# Nanobody design against a PIN domain protein

The target is a putative nucleic acid-binding protein containing a PIN domain.

Target sequence: MRVLLDTNVVLDLLLDREPFSELAQAIFLTVESKQIQGFLCPTTLTTLYYLLSKHLNKKQCNQTMENLLALFEISTLTKSVLIDSVRSVGSDFEDSVIYTSAKHTKIDVIVTRDKTGFKNSAIKVMSPQDFLIFMDAN

Starting nanobody, numbered sequentially rather than by an antibody scheme: QLQLVESGGGLVQAGGSMRLSCAASRNVRYPRMGWHRQAPGKQRELVAKIIFAIPHYADSVKGRFTISRDNTKNTVYLQMNSLKVEDTAVYYCAAYNVKKRVWYWGQGTQVTVSS

Folding the sequences together gives this model.
């Protein structure tokens, strides 16, 4: 099963944002144990680096990116994806890029705390908690 | 299954430095490990934890303590500088088991900071 995590789910773990960080940690365990194939959009990595750099030095930021790249696959981000993203009707361009990248990567599930950025999605969208309940049932 | 063994505690004068080590019995490539402490008559409190390569610190130790990890040795370290009498406590290594939603704890090591 091919699963994409949105930026905030990754931030919940990396910044230890309560009460969500334990849910995010459990999802990362499913990726590490290879129960799922985990994906990040390239824009998620650039956003993470920017946000982390406000609190961490360059070495820590670089090591965090290396750890994420060792754990996750990267969803496709091409000119074609970006063109489709611009032409999509949505409330947020970054969310449109993530969604279109996920479509081009044949993602089965997008995990996000905020489903409003992905309403009318052809891809299944789950909260972190709903995703973990789904994984336990299966 | 997971066992945690602390070392490096002892007596130190205020302003001094000390390094604690925590050896894990198996690979700790993931996720949340850290250090907590308990002073006499107080509740156990978080001192520092590391999530991947990202350290998190209690406000009382920021700038003085550094947590690091060596995955090749399955070991987590706490470098403690500019120690204060208030840092006197039993220091526990901890690892969070996500599946059981419980912390695994080491036996603790005493750190005593004299004035």
């Amino acid at each position: 099963m091919r699963v994409l995590l949105d930026t905030n789910v990754v931030l919940d773990l990396l910044l230890d944002r309560e009460p969500f960080s334990e849910l995010a940690q459990a999802i990362f365990l499913t990726v590490e144990s290879k129960q799922i194939q985990g994906f990040l959009c390239p824009t998620t990595l650039t956003t993470l680096y920017y946000l982390l750099s406000k609190h961490l030095n360059k070495k820590q930021c670089n090591q965090t990116m290396e750890n994420l790249l060792a754990l996750f696959e990267i969803s496709t981000l091409t000119k074609s994806v970006l063109i489709d993203s611009v032409r999509s009707v949505g409330s947020d361009f970054e969310d449109s890029v993530i969604y279109t990248s996920a479509k081009h990567t044949k993602i089965d599930v997008i995990v996000t705390r905020d489903k409003t950025g992905f309403k009318n999605s052809a891809i299944k969208v789950m909260s972190p908690q709903d995703f973990l309940i789904f994984m336990d049932a299966n | 299954q997971l066992q945690l063994v602390e070392s490096g505690g002892g007596l130190v004068q205020a302003g001094g430095s000390m390094r604690l080590s925590c050896a894990a019995s198996r690979n700790v490539r993931y996720p949340r490990m850290g250090w907590h402490r308990q002073a006499p008559g107080k509740q156990r409190e978080l001192v520092a934890k590391i999530i991947f390569a990202i350290p998190h610190y209690a406000d009382s130790v920021k700038g003085r303590f550094t947590i690091s990890r060596d995955n090749t040795k399955n070991t987590v370290y706490l470098q403690m500088n500019s120690l204060k009498v208030e840092d006197t406590a039993v220091y526990y290594c901890a690892a969070y088991n996500v599946k059981k939603r419980v912390w695994y704890w080491g036996q603790g090591t005493q750190v005593t900071v004299s004035s």

All structures and changes in binding described here are computed predictions, not laboratory measurements.

1. The first round makes Y30H and R32T in CDR1 and K99R in CDR3. Tyr30 has no steady contact, Arg32 forms a salt bridge with target Asp16 and hydrogen bonds to Ser21 and Gln25, and Lys99 rests on target Leu29. With these installed, the nanobody is predicted to be an equivalent binder. His30 stays free, Thr32 keeps only the Gln25 bond, and Arg99 pairs with target Asp136, so one salt bridge may offset another. The starting design remains the template, the best so far.

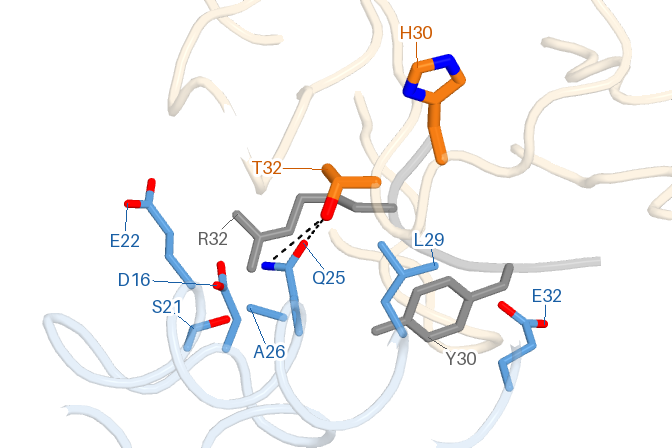
R32T and Y30H near target Asp16, Ser21, Gln25 and Glu32, with old side chains gray, new ones orange and target residues blue. Here and below, any dashes link polar atoms that lie close in one sampled model; only those that persist from model to model count as bonds in the text.

2. F52L and I54T alter two CDR2 residues: Phe52 lies against target Leu14, Phe28, Asn67 and Leu68, and Ile54 against target Leu14, Leu52 and Leu56. The model predicts impaired binding, and the template stands. The variant cannot be placed reliably. Shrinking both side chains probably leaves this hydrophobic surface poorly covered, though their effects cannot be separated.

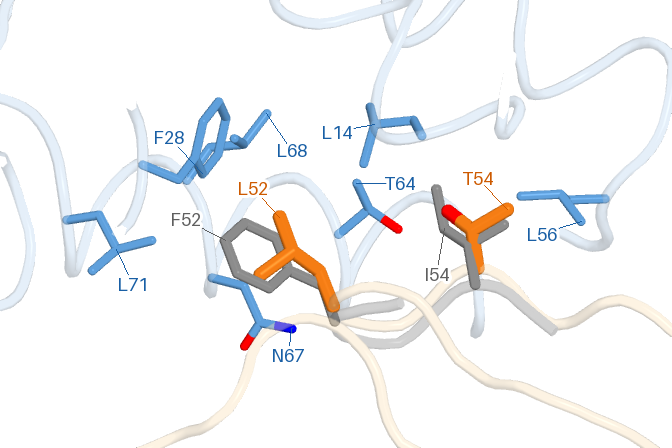
F52L and I54T with target Leu14, Phe28, Leu56 and Leu68.

3. Next come K49M and H56M in CDR2, with K99F. Lys49 pairs with target Asp16, His56 touches target Leu15 and hydrogen bonds to the Leu14 backbone, and Lys99 meets target Leu29. The computed effect is strongly affinity-reducing, and the set is dropped. No dependable binding geometry emerges. Methionine cannot replace the Lys49 salt bridge, which is one plausible cost.

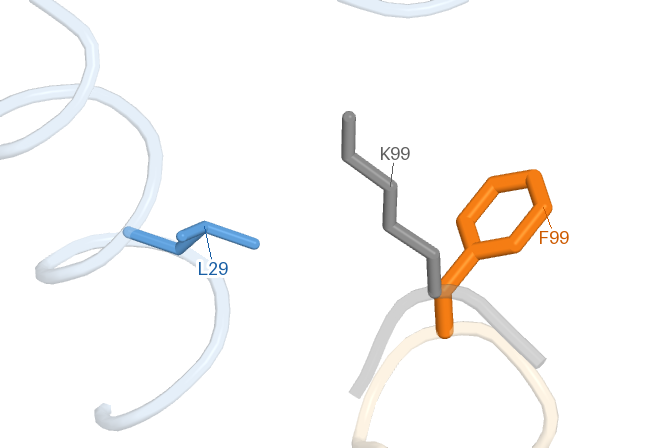
K99F beside target Leu29, with the variant laid onto the earlier design's pose.

4. Y30L, P31N and F52Y replace the uninvolved Tyr30, Pro31 against target Gln25, and Phe52 on the hydrophobic patch. All told, the variant is expected to bind about as before, and is not kept. Leu30 touches target Glu32 and bonds to Gln25 through its backbone, while Asn31 only grazes Gln25. Tyr52 loses target Leu68 but retains Leu14 and Phe28 and bonds to the Asn67 backbone, suggesting that another aromatic ring can serve here.

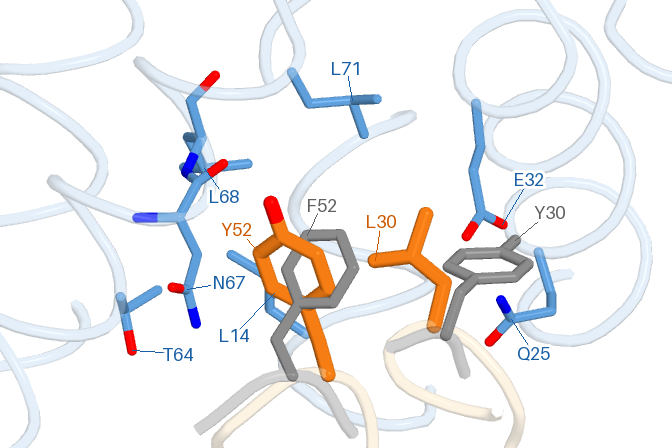
F52Y and Y30L with target Leu14, Gln25, Glu32 and Asn67.

5. Y30G alone removes a CDR1 ring that has no lasting partner on the target. With glycine installed, the binder is predicted to be equivalent, and the template is unchanged. Gly30 just brushes target Glu32. The tyrosine apparently contributes little, and the loop seems to tolerate the extra backbone freedom.

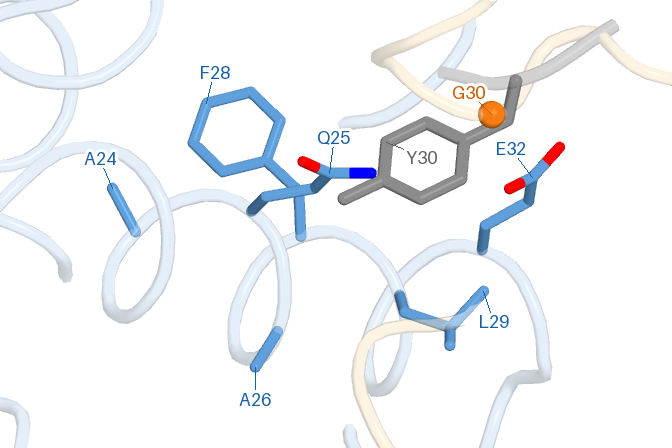
Y30G near target Gln25, Phe28, Leu29 and Glu32.

6. Y30E puts an acid at that same free position, while H56N replaces the histidine that meets target Leu14 and Leu15. The model returns essentially unaltered binding, so neither is carried forward. Neither new side chain holds a contact, although binder Tyr96 gains a backbone hydrogen bond to target Gln25. The His56 contacts look dispensable in this setting.

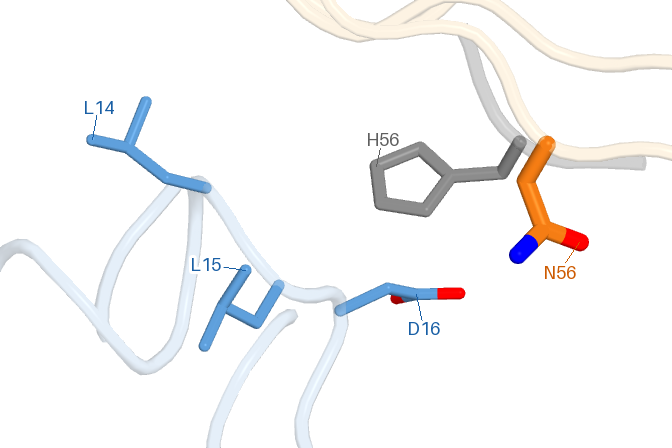
H56N beside target Leu14, Leu15 and Asp16.

7. R29K exchanges one positive side chain for another in CDR1, where Arg29 lies against target Glu32 and forms a salt bridge with it. The change is computed to be affinity-neutral, and Arg29 stays. Lys29 still touches Glu32 but makes no salt bridge, and binder His56 loses its bond to the target Leu14 backbone. Neither interaction appears decisive.

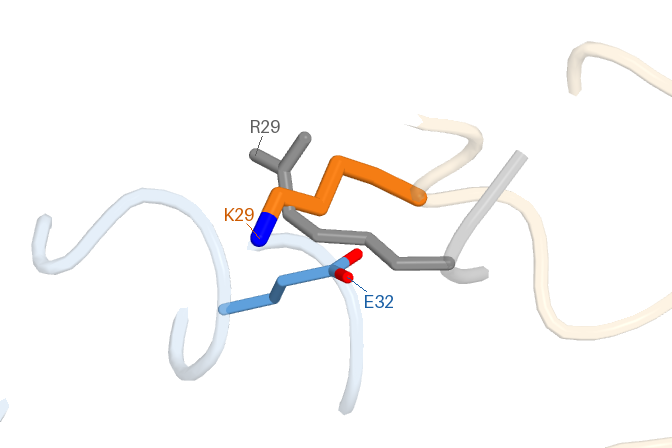
R29K beside target Glu32.

8. R32T and K99R return, now with Y96R in CDR3. In the template, Arg32 engages target Asp16, Ser21 and Gln25, Lys99 touches Leu29, and Tyr96 rests on and hydrogen bonds to target Glu22. All told, this variant is predicted to bind more strongly, and it becomes the template. Arg96 forms a salt bridge with Glu22 and Arg99 another with target Asp136, while Thr32 bonds to Gln25. Comparison with round 1 suggests that matching the charge of Glu22 matters, though Y96R is not isolated here.

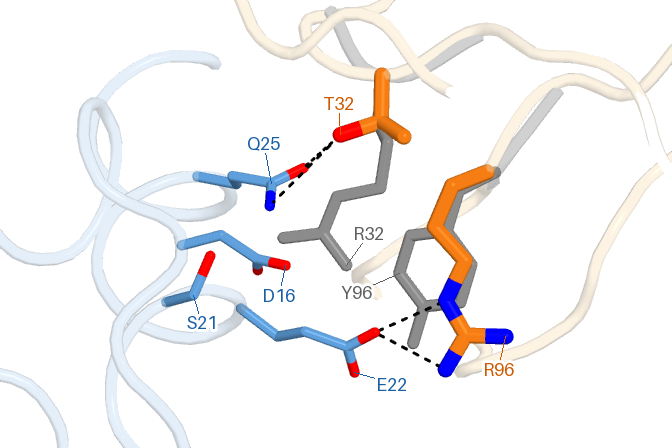
R32T and Y96R with target Asp16, Ser21, Glu22 and Gln25.

9. R96D reverses the charge paired with target Glu22, and V98W enlarges a CDR3 valine sitting against target Glu22, Gln25 and Ala26. With both installed, the binder is expected to be inferior, and the template holds. Asp96 bonds to Gln25 instead, Trp98 reaches target Leu13, Gln25, Phe28 and Leu29, and binder Arg29 leaves target Glu32. The added hydrophobic contact may not repay the lost salt bridges, or the bulky ring may itself displace the binder.

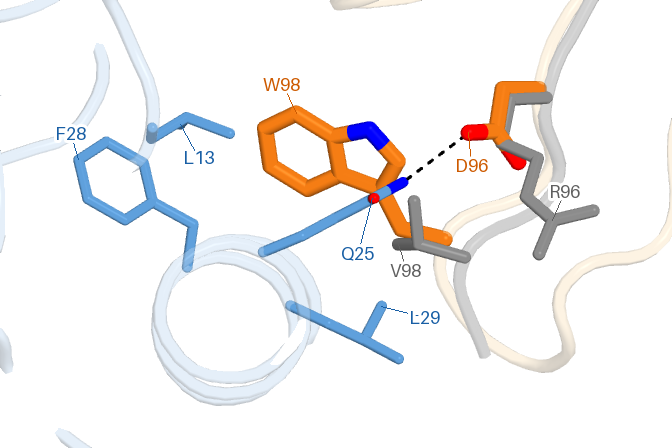
V98W and R96D with target Leu13, Gln25, Phe28 and Leu29, the old binder laid onto the new pose.

10. This round combines V28I, T32E and R96Y. Val28 in CDR1 has no steady partner, Thr32 bonds to target Gln25, and Arg96 pairs with target Glu22. Modelled binding is impaired, and the changes are dropped. Ile28 stays uninvolved, the binder's new Glu32 sits close to target Asp16, and Tyr96 offers Glu22 only a hydrogen bond. Repulsion between the acids and loss of the salt bridge could both contribute.

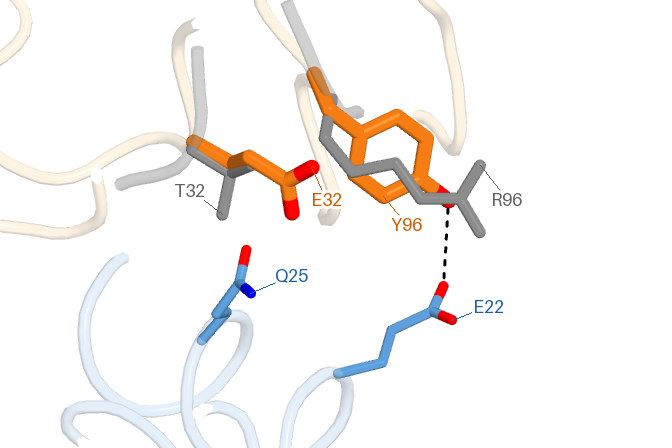
R96Y and T32E with target Glu22 and Gln25.

11. T32R and R99K restore two starting residues while keeping Arg96, replacing the threonine bonded to target Gln25 and the arginine paired with target Asp136. The pair is predicted to be affinity-reducing and is not kept. Arg32 bridges to target Asp16 and Glu18 and bonds to Ser21 and Gln25, but Lys99 holds nothing, and binder Arg29 loses its salt bridge. The gain in round 8 therefore seems to need Thr32, Arg99 or both, however well connected Arg32 looks.

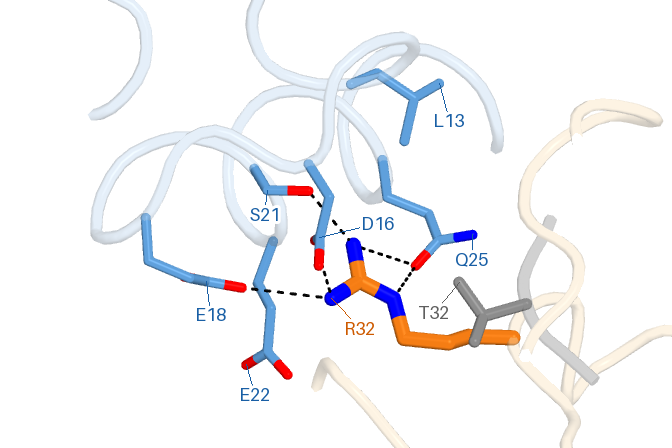
T32R with target Asp16, Glu18, Ser21 and Gln25.

12. I51F puts a ring in place of the CDR2 isoleucine nestled against target Leu13, Asp16 and Gln25. All told, the variant is computed to bind far more weakly, so Ile51 stays. Phe51 keeps Leu13 and Gln25 but loses Asp16, and binder Ile54 comes away from target Leu52. The ring is probably the wrong size or shape for this space and disturbs the neighbouring loop.

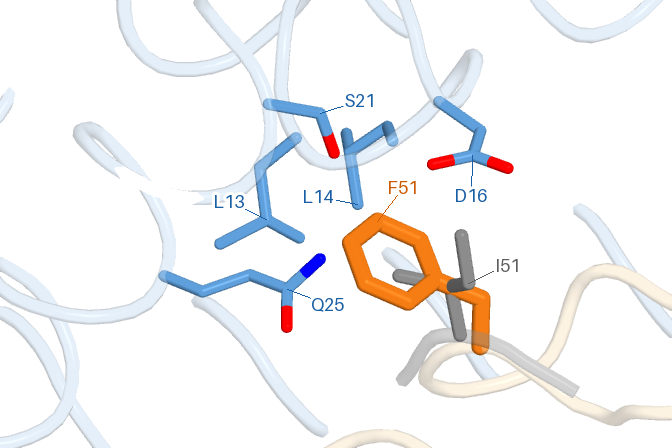
I51F among target Leu13, Leu14, Asp16 and Gln25.

13. A53D adds a carboxylate in CDR2, where Ala53 only skims target Thr64 and Asn67. With aspartate installed, the binder is predicted to be superior, and it becomes the template. Asp53 hydrogen bonds to Asn67 and binder Ile54 gains contact with Thr64, although Phe52 loses target Asn67, Leu68 and Leu71. A short hydrogen bond acceptor seems to suit this polar edge of the hydrophobic patch.

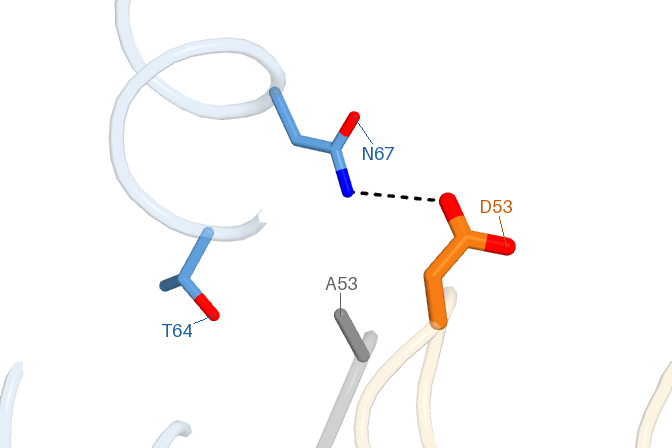
A53D beside target Thr64 and Asn67.

14. I51S brings a small polar side chain to the position facing target Leu13, Asp16 and Gln25. The model indicates impaired binding, and the template keeps isoleucine. Ser51 scarcely reaches Leu13 and Gln25. Taken with the phenylalanine result, this suggests a snug site that serine underfills and an aromatic ring fits badly.

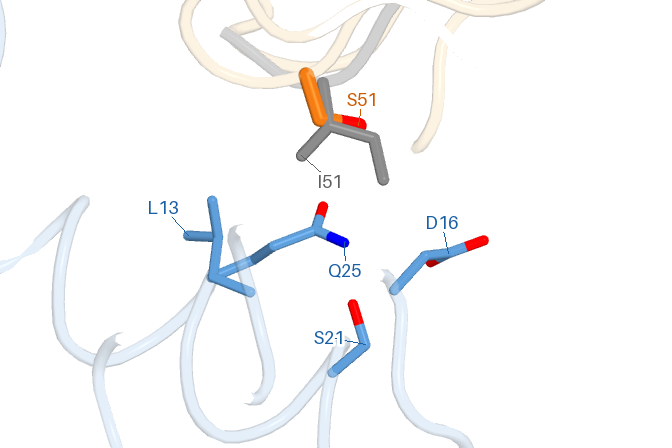
I51S among target Leu13, Asp16, Ser21 and Gln25.

15. R29H, K49N and D53Q alter three polar contacts: the salt bridges from Arg29 to target Glu32 and from Lys49 to target Asp16, and the Asp53 bond to target Asn67. The predicted effect is sharply affinity-reducing, and all three are discarded. His29 still hydrogen bonds to Glu32, but Asn49 and Gln53 hardly reach their partners. Since losing the Arg29 salt bridge is tolerated in round 7, positions 49 and 53 are the likelier causes.

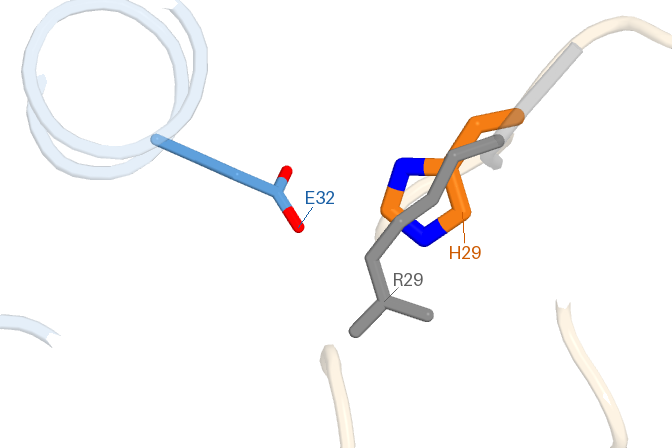
R29H beside target Glu32.

16. F52L, V98I and R99N come together. Phe52 now lies on target Leu13 and Phe28, Val98 on Glu22, Gln25 and Ala26, and Arg99 touches Ala26 while pairing with Asp136. All told, the variant is expected to bind much more weakly, and the template stands. Leu52 still meets the hydrophobic patch, Ile98 loses Glu22, and Asn99 merely grazes target Leu29. The lost Asp136 salt bridge is a plausible cost, but F52L also features in round 2, so the missing ring may matter too.

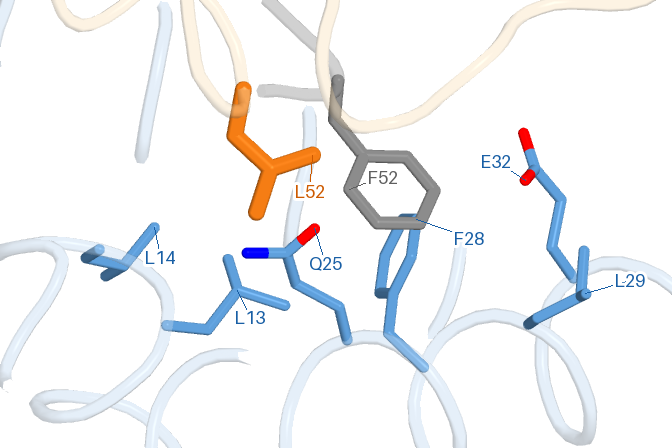
F52L with target Leu13, Leu14 and Phe28.

17. Y30R in CDR1 and W103Y in CDR3 replace two aromatic residues, neither in steady contact with the target. With these installed, the binder is predicted to be superior, and both enter the template. Arg30 lies against target Glu32 and takes over the salt bridge from binder Arg29, while Phe52 regains target Leu14, Asn67 and Leu68. Tyr103 remains off the interface, so Arg30 is the likelier contributor, although neither change is tested alone.

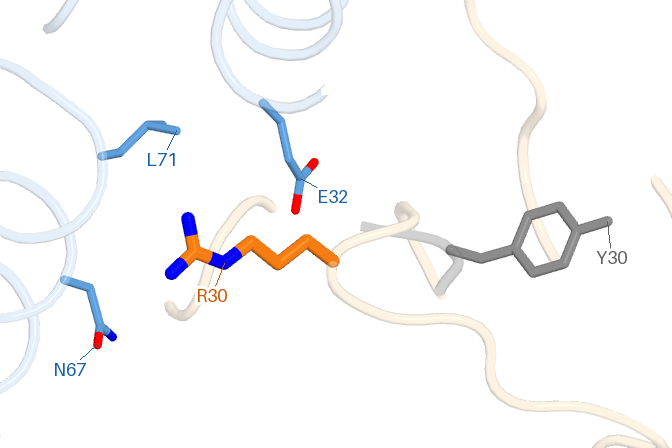
Y30R with target Glu32, Asn67 and Leu71, the old binder laid onto the new pose.

18. R30Y and H56L replace the arginine paired with target Glu32 and the histidine resting on target Leu15 and Asp16. Modelled binding is severely impaired, and neither is kept. The complex is too uncertain for new contacts to be read. Losing Arg30 probably costs something, but earlier templates manage with tyrosine there, so leucine beside the charged Asp16 may add to the damage.

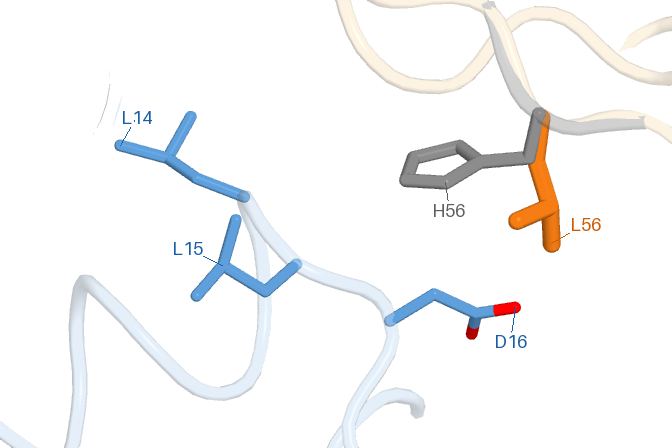
H56L near target Leu14, Leu15 and Asp16, with the variant laid onto the earlier design's pose.

The best design is the template from round 17, carrying Y30R, R32T, A53D, Y96R, K99R and W103Y. It is predicted to bind far better than the starting nanobody, and its interface is modelled with confidence.

Final sequence: QLQLVESGGGLVQAGGSMRLSCAASRNVRRPTMGWHRQAPGKQRELVAKIIFDIPHYADSVKGRFTISRDNTKNTVYLQMNSLKVEDTAVYYCAARNVRKRVYYWGQGTQVTVSS

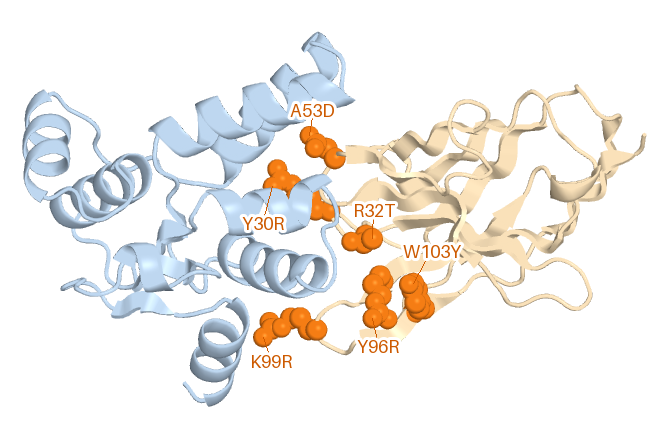
The whole final complex, with the target pale blue, the binder pale orange and side chains that differ from the start as orange spheres.

The predictions favor a hydrophobic CDR2 core flanked by positive charges that meet the target's acids. Binder position 51 wants a medium aliphatic side chain, isoleucine, against target Leu13. An aromatic ring at 52 covers target Leu13, Leu14, Phe28 and Leu68, and Ile54 adds contact with target Leu14 and Leu56. Around these, binder Arg30, Lys49, Arg96 and Arg99 pair with target Glu32, Asp16, Glu22 and Asp136, respectively. Short polar residues suit the neutral polar sites, Thr32 at target Gln25 and Asp53 at target Thr64 and Asn67, while a compact Val98 fits against target Ala26.

The clearest thing to avoid is an aromatic ring or a small polar residue at 51. With less certainty, because the changes come in groups, the predictions also disfavor removing the positive charges at 49, 96 and 99, placing acids at binder 32 or 96, shrinking 52 and 54, and enlarging 98. Position 56 appears to accept histidine or asparagine, whereas methionine and leucine occur only in variants predicted to bind far more weakly.